# Reading a minibinder's interface with a HEPN domain protein

The target, a bacterial HEPN domain-containing protein: MNRARDWLEQARHNLRHAQGSLGLGDYAWACFAAQQAAEAALKGLHLARGQVAWGHSILDLLADLPEDVDVPEDLVEAAKVLDKYYIPTRYPDAHPAGPAARHYTRLEAEEALDLAQKILAFVEEKL

The starting design, a 94-residue minibinder: GREELEAYIKTSEEFLAYLERKVEDLKAEVVVFKALAELYKSGAAEPDDSTGGLTPEQVIAKLKALIADTKKAVPGMKILIAELKAKVEKLKAQ

Here is the predicted structure of the unmutated complex.
Amino acid sequence: MNRARDWLEQARHNLRHAQGSLGLGDYAWACFAAQQAAEAALKGLHLARGQVAWGHSILDLLADLPEDVDVPEDLVEAAKVLDKYYIPTRYPDAHPAGPAARHYTRLEAEEALDLAQKILAFVEEKL
Amino acid sequence: GREELEAYIKTSEEFLAYLERKVEDLKAEVVVFKALAELYKSGAAEPDDSTGGLTPEQVIAKLKALIADTKKAVPGMKILIAELKAKVEKLKAQ
Repeated sequence: MNRARDWLEQARHNLRHAQGSLGLGDYAWACFAAQQAAEAALKGLHLARGQVAWGHSILDLLADLPEDVDVPEDLVEAAKVLDKYYIPTRYPDAHPAGPAARHYTRLEAEEALDLAQKILAFVEEKL
Repeated sequence: GREELEAYIKTSEEFLAYLERKVEDLKAEVVVFKALAELYKSGAAEPDDSTGGLTPEQVIAKLKALIADTKKAVPGMKILIAELKAKVEKLKAQ
């Protein structure tokens, strides 16, 4: 019955992990967990609207919301940024624990958390 | 500090559990869409647009890709947790 709210609570847990990652300099993990928080929150919103959402793309999840859900343009832009942080584990150097992880910056992680928080706030308002 | 690391271990373990649960939930969705595909083949149900125009077979393919991608993050999280625990144990020995 409250599966939508369980998804939102999961999103909050994911965001707490992202914050911990940021605080300890694990910026690749912070970005990944922030994207996972936004994904979980949007899946909760889709479930609340009687839909089953597919995929990990934040942009697609926003676009697939019913037309009566007004999605601000700045959230669409946020989704495009967050989509870059899903780690397609098909290439090993993109893995958060791999060599590419050192190229993630504090600024990127801070932005990812901020944008994920905006997605969570949007979902919380529309539930 | 040690307390910060211990809190991060806890959230890391929770995030790992989330990823593992996500894999199991996606596997359950594959089962659902396999059943839906059989209903469409038999004519017992008609396709609708709830999946954005994707056939059940296309949804299953997307779900399997998501399962594979999510599973690849699991070893990385386990390594991170092990490294954090080793750091905490080293601090306790000082």

The binder's two helices lay across a helical surface of the target, including His17, Trp29, Phe32 and Gln36, and reached loops bearing Trp54, His56 and Tyr86. Each step changed the best design so far, called the parent. All structures and binding outcomes here were predicted, not measured.

## 1. A35V, A45M and K90E

Binder Ala35, Ala45 and Lys90 had no steady hold on the target. The predicted interface came out about equal to the parent's. The replacements made no lasting contacts either, and the parent stayed.

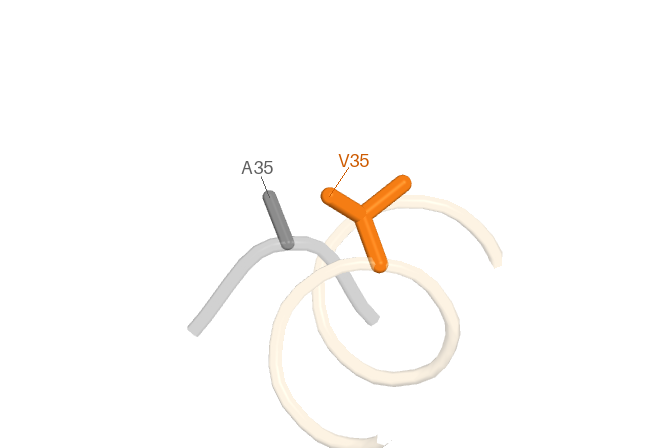
A35V, with no target residue near enough to draw; close-ups show old side chains gray, new ones orange and target residues blue. The close-ups each come from a single predicted structure, whose polar contacts are dashed; the text goes by what most predictions agree on, which may be fewer bonds.

## 2. K22N and A68S

Binder Lys22 hydrogen-bonded to target Gln36 and formed a salt bridge with Glu39, near Lys43; binder Ala68 made no steady contact. The prediction flagged an affinity loss. Short, neutral Asn22 only grazed those partners, so the missing salt bridge probably mattered.

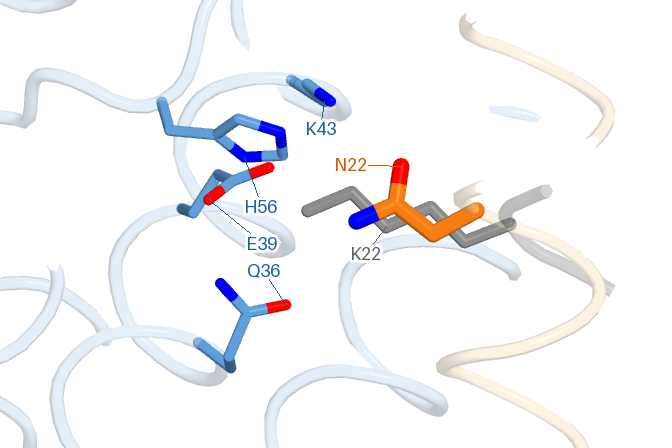
K22N with target Gln36, Glu39, Lys43 and His56.

## 3. Y18F and K22N

Alongside Lys22, binder Tyr18 lay against target Gln10, Asn14 and Gln36, hydrogen-bonding to the last. This variant was predicted to engage far less tightly than the parent. Phe18 kept only Gln10 and Asn14, and Asn22 held nothing. The steeper fall than in step 2 suggested that the tyrosine hydroxyl counted.

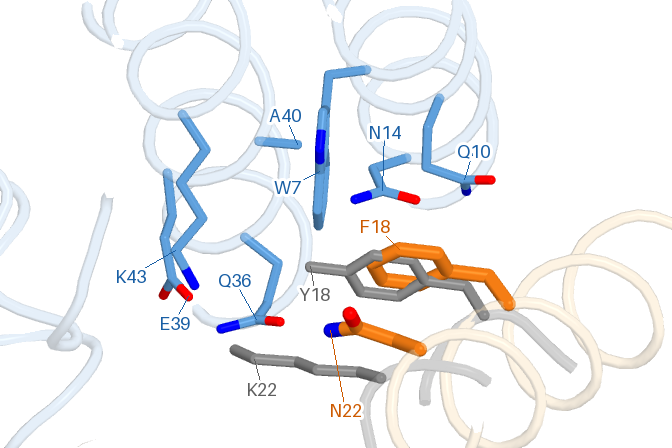
Y18F and K22N with target Gln10, Asn14, Gln36 and Glu39.

## 4. K22P, E29R and K72P

Binder Lys22 paired with target Glu39, Glu29 rested on target Trp54, and Lys72 brushed target Thr89 and His95. Modelled affinity dropped sharply. Pro22 lost its partners, while Arg29 and Pro72 made only glancing contacts. Proline lacks a backbone NH, so both helices may also have suffered.

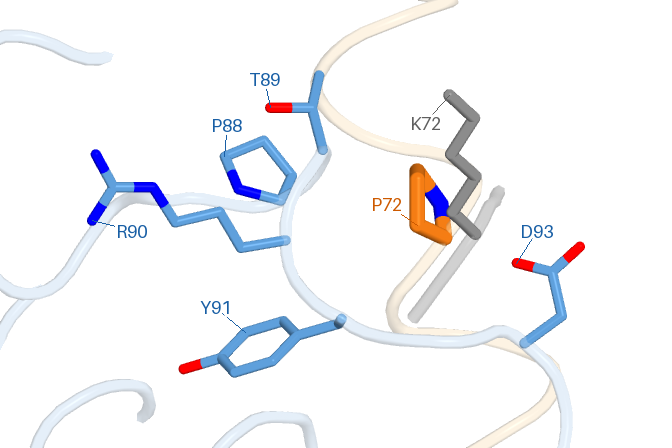
K72P with target Pro88, Thr89 and Tyr91.

## 5. L5F, K72V and M77E

Binder Leu5 touched target Leu24, Met77 sat on target Trp29, and Lys72 lay at the rim. Together the changes impaired predicted binding. Phe5 kept Leu24, Val72 stayed marginal, and Glu77 hydrogen-bonded to target His17 and Trp29. Partly burying a charge may have outweighed those bonds, though binder Tyr8 also lost its bond to target Asp26.

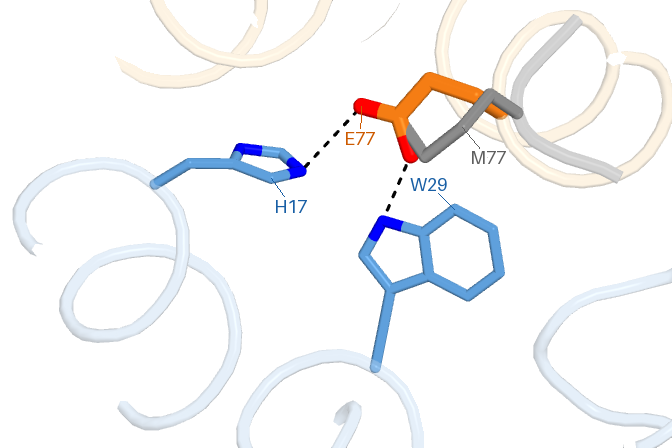
M77E with target His17 and Trp29.

## 6. L5F and Y18Q

Binder Leu5 met target Leu24, while Tyr18 spanned target Gln10, Asn14 and Gln36. The computed interface was worse than the parent's. Phe5 again kept Leu24; Gln18 touched Gln10 and bonded to Asn14 but abandoned Gln36. As in step 3, losing Gln36 was a plausible cost.

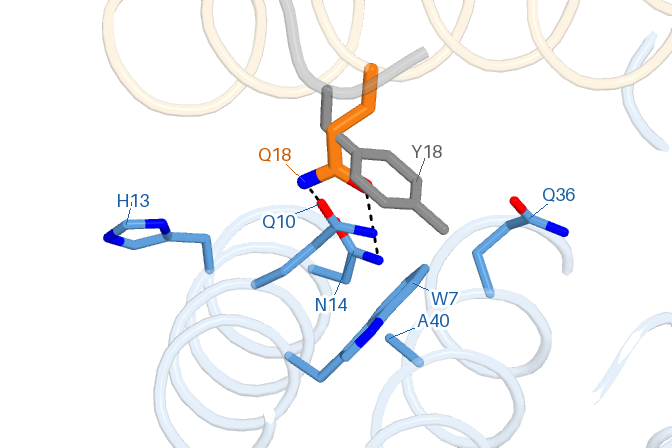
Y18Q with target Gln10, Asn14 and Gln36.

## 7. D69S and I79A

Binder Asp69 leaned on target Tyr86; Ile79 had no regular partner. The prediction flagged an affinity gain, and this became the parent. Ser69 settled against target Pro88, and binder Leu26 picked up target His56. A small, neutral residue may have suited this loop better, although I79A could have contributed indirectly.

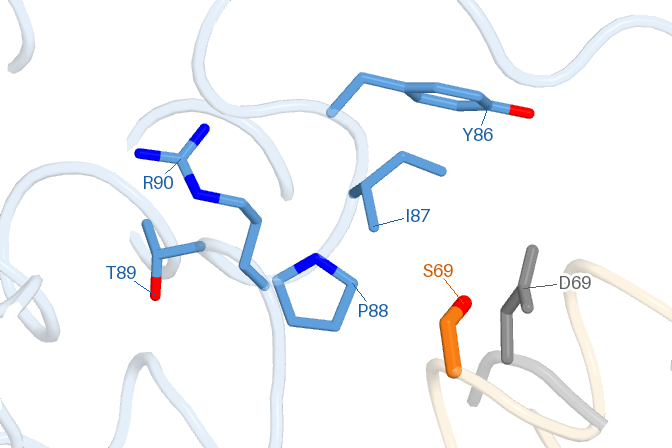
D69S with target Tyr86, Ile87 and Pro88.

## 8. Y8F and R21K

Binder Tyr8 covered target His17, Gly20, Ser21, Leu24 and Asp26, hydrogen-bonding to Ser21 and Asp26. Binder Arg21 bonded to target Gln10. The variant was expected to engage about as tightly as the parent, which stayed. All three bonds vanished, but Phe8 kept most of the packing, suggesting that the ring mattered more.

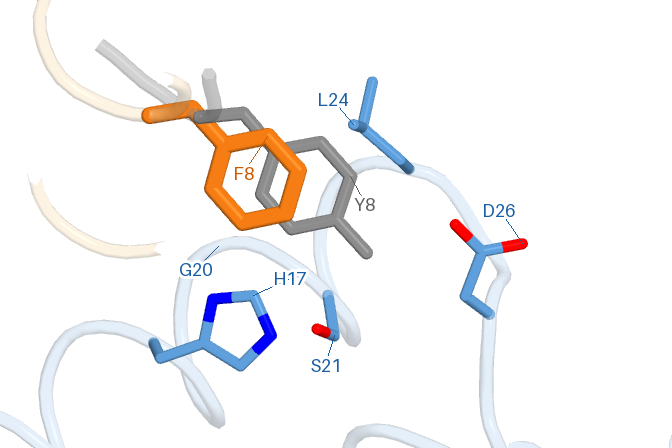
Y8F with target His17, Gly20, Ser21, Leu24 and Asp26.

## 9. L5V and L66E

Binder Leu5 now only skimmed target Leu24, and Leu66 nestled against target His56 and Tyr86. Predicted affinity was roughly preserved, and the parent stood. Val5 remained peripheral. Glu66 gained a salt bridge to target Lys43 and a bond to the Gly55 backbone, perhaps offset by lost packing and repulsion from target Glu39.

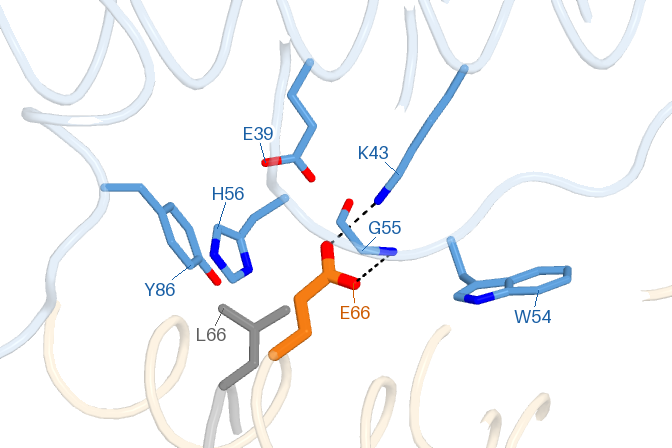
L66E with target Glu39, Lys43, Gly55 and His56.

## 10. Y8W and M77H

Binder Tyr8 lay over target Gly20 and its neighbours, while Met77 now touched both target His17 and Trp29. The pair severely impaired predicted binding. No reliable pose emerged, so contacts could not explain it. Tryptophan may have been too bulky, or histidine too rigid and polar.

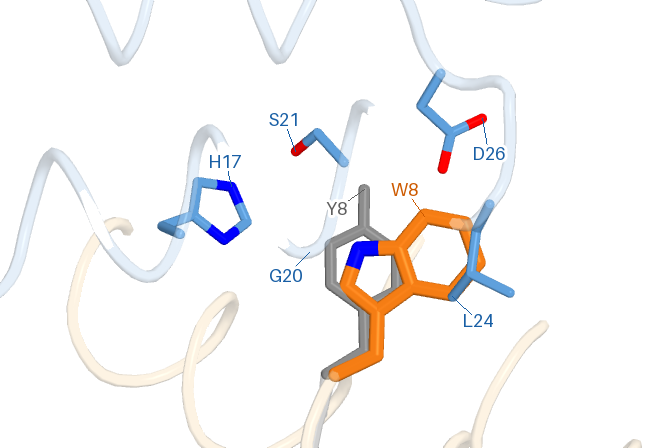
Y8W laid onto the parent's pose, with target His17, Gly20, Ser21, Leu24 and Asp26.

## 11. E29R and K72N

Binder Glu29 grazed target Trp54 and His56; Lys72 held nothing steadily. The modelled interface roughly matched that of the parent, which was kept. Arg29 rested on Trp54 and bonded to the target's Ala53 backbone, and Asn72 brushed target His95. Position 29 apparently accepted either charge, pointing to the prolines in step 4.

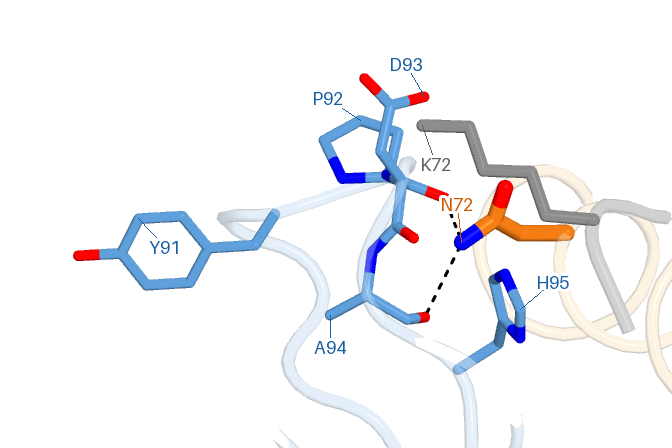
K72N with target Tyr91, Asp93 and His95.

## 12. F15Q and L63N

Binder Phe15 sat among target Asn14, His17, Phe32, Ala33 and Gln36; Leu63 just reached target His56. The prediction flagged a large affinity loss. Gln15 retained only His17, and Asn63 nothing. A polar side chain probably could not replace the ring in this partly hydrophobic pocket.

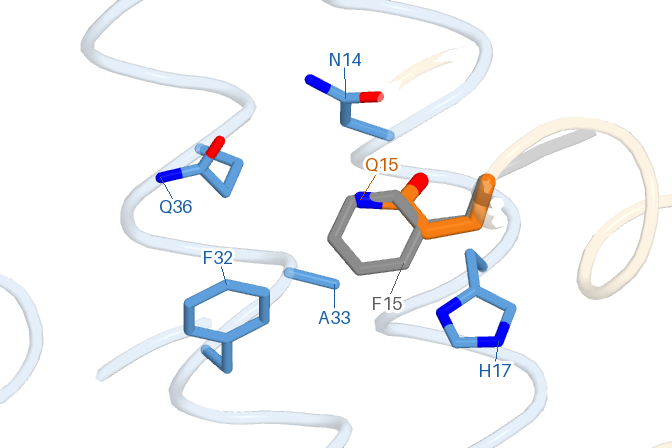
F15Q with target Asn14, His17, Phe32, Ala33 and Gln36.

## 13. S50V and M77V

Binder Ser50 skimmed target Trp54, and Met77 bridged target His17 and Trp29. The variant was predicted to engage far less tightly. Val77 reached only Trp29, while Val50 and neighbouring Thr51 both left Trp54. Short, branched valine may have fitted poorly at 77, but the loop change could share the blame.

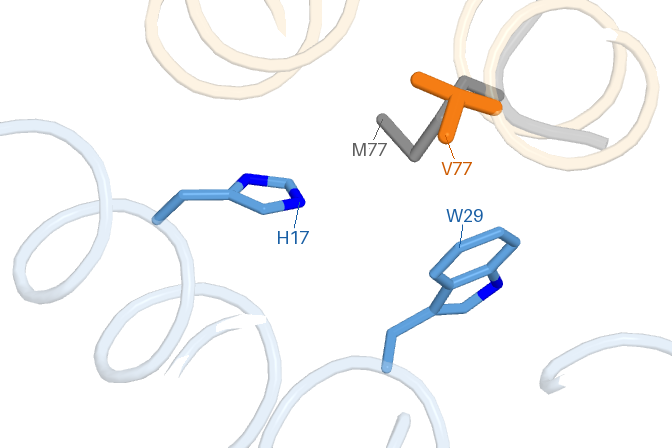
M77V with target His17 and Trp29.

## 14. L19Y and A73F

Binder Leu19 rested on target Phe32, and Ala73 on target Trp29. Computed affinity plunged, and no pose could be trusted. Two larger rings may have overcrowded this aromatic patch.

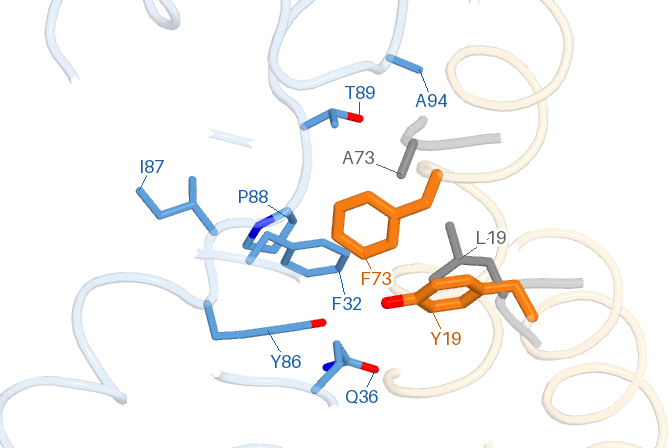
A73F and L19Y with target Phe32, Gln36, Tyr86 and Pro88.

## 15. R21M and L36K

Binder Arg21 hydrogen-bonded to target Gln10, whereas Leu36 had no lasting contact. The changes improved predicted binding and were carried forward. Met21 lay against target Trp7, Lys36 stayed free, and binder Ser12 gained a bond to target His17. Methionine on an indole ring plausibly helped, though it was not tested alone.

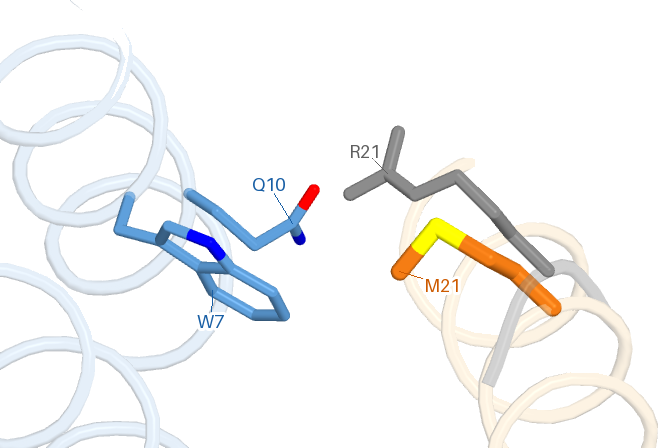
R21M with target Trp7 and Gln10.

## 16. L19K and F33Q

Binder Leu19 touched target Phe32, and Phe33 grazed target Trp54. The predicted interface was far worse than the parent's, with no dependable pose. A charge against Phe32 may have been costly, as may the loss of hydrophobic support between the binder's helices.

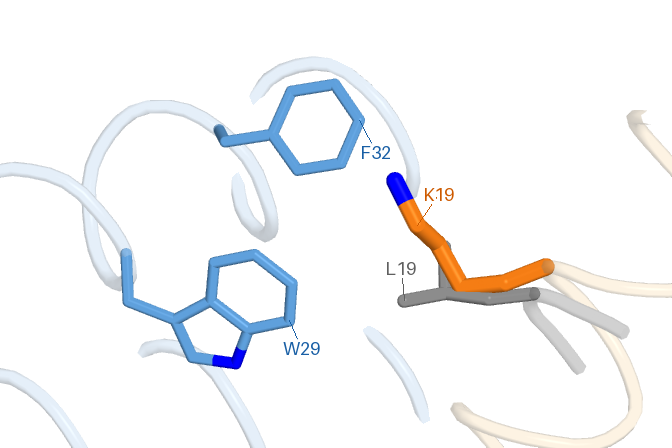
L19K with target Trp29 and Phe32.

## 17. T11N, L66F and T70D

Binder Thr11 touched target Arg16 and His17, Leu66 met target His56, Tyr86 and Pro88, and Thr70 bonded to Tyr86. The prediction flagged little change in affinity, so the parent stayed. The pose shifted: Phe66 moved onto target Trp54, Asn11 kept His17, and Asp70 still bonded to Tyr86, near target Glu39. New packing perhaps balanced the Gln36 contacts lost by binder Tyr18 and Lys22.

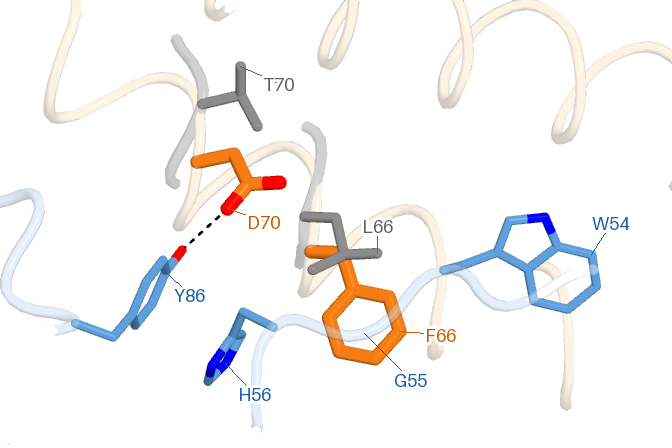
L66F and T70D, the parent laid onto the new pose, with target Trp54, Gly55, His56 and Tyr86.

## 18. D49N, T55S and P75A

Binder loop residues Asp49 and Thr55, and helical Pro75, had no steady target partners. The variant was predicted to engage more tightly and became the parent. None of the replacements gained a partner, although binder Ser69 formed a backbone hydrogen bond with target His95 and Lys22 lost a bond to target His56. Contacts explained little; removing proline may have regularized the second helix.

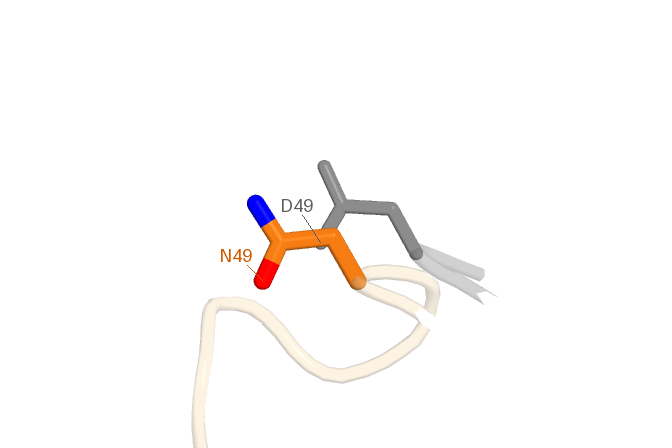
D49N, with no target residue near enough to draw.

## What the predictions favored

Step 18 gave the best design, predicted with a confident interface to bind far better than the start. It carried R21M, L36K, D49N, T55S, D69S, P75A and I79A.

Its sequence: GREELEAYIKTSEEFLAYLEMKVEDLKAEVVVFKAKAELYKSGAAEPDNSTGGLSPEQVIAKLKALIASTKKAVAGMKALIAELKAKVEKLKAQ

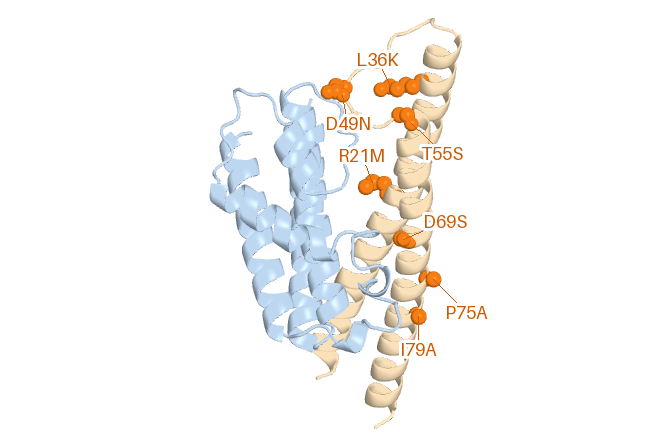
The final complex, target pale blue and binder pale orange, with side chains differing from the start as orange spheres.

Since changes always came in groups, each preference is an inference. The predictions favored aromatics along the binder's first helix: tyrosine or phenylalanine at 8 over target Gly20, Phe15 in the pocket by target Phe32, and Tyr18 bonding to target Gln36. Binder Lys22 supplied a long, positive partner for target Glu39.

Against target Trp29 and Phe32, they favored the binder's modestly sized, nonpolar Leu19, Ala73 and Met77. Binder Met21 suited target Trp7, and small, neutral Ser69 suited the target loop around Pro88. Binder positions 29 and 66 were more tolerant.

The predictions argued against helical prolines, extra bulk at binder positions 8, 19 and 73, polar replacements at 15, 19 and 77, shortening Met77, and giving up the contacts with target Gln36 and Glu39 without compensation.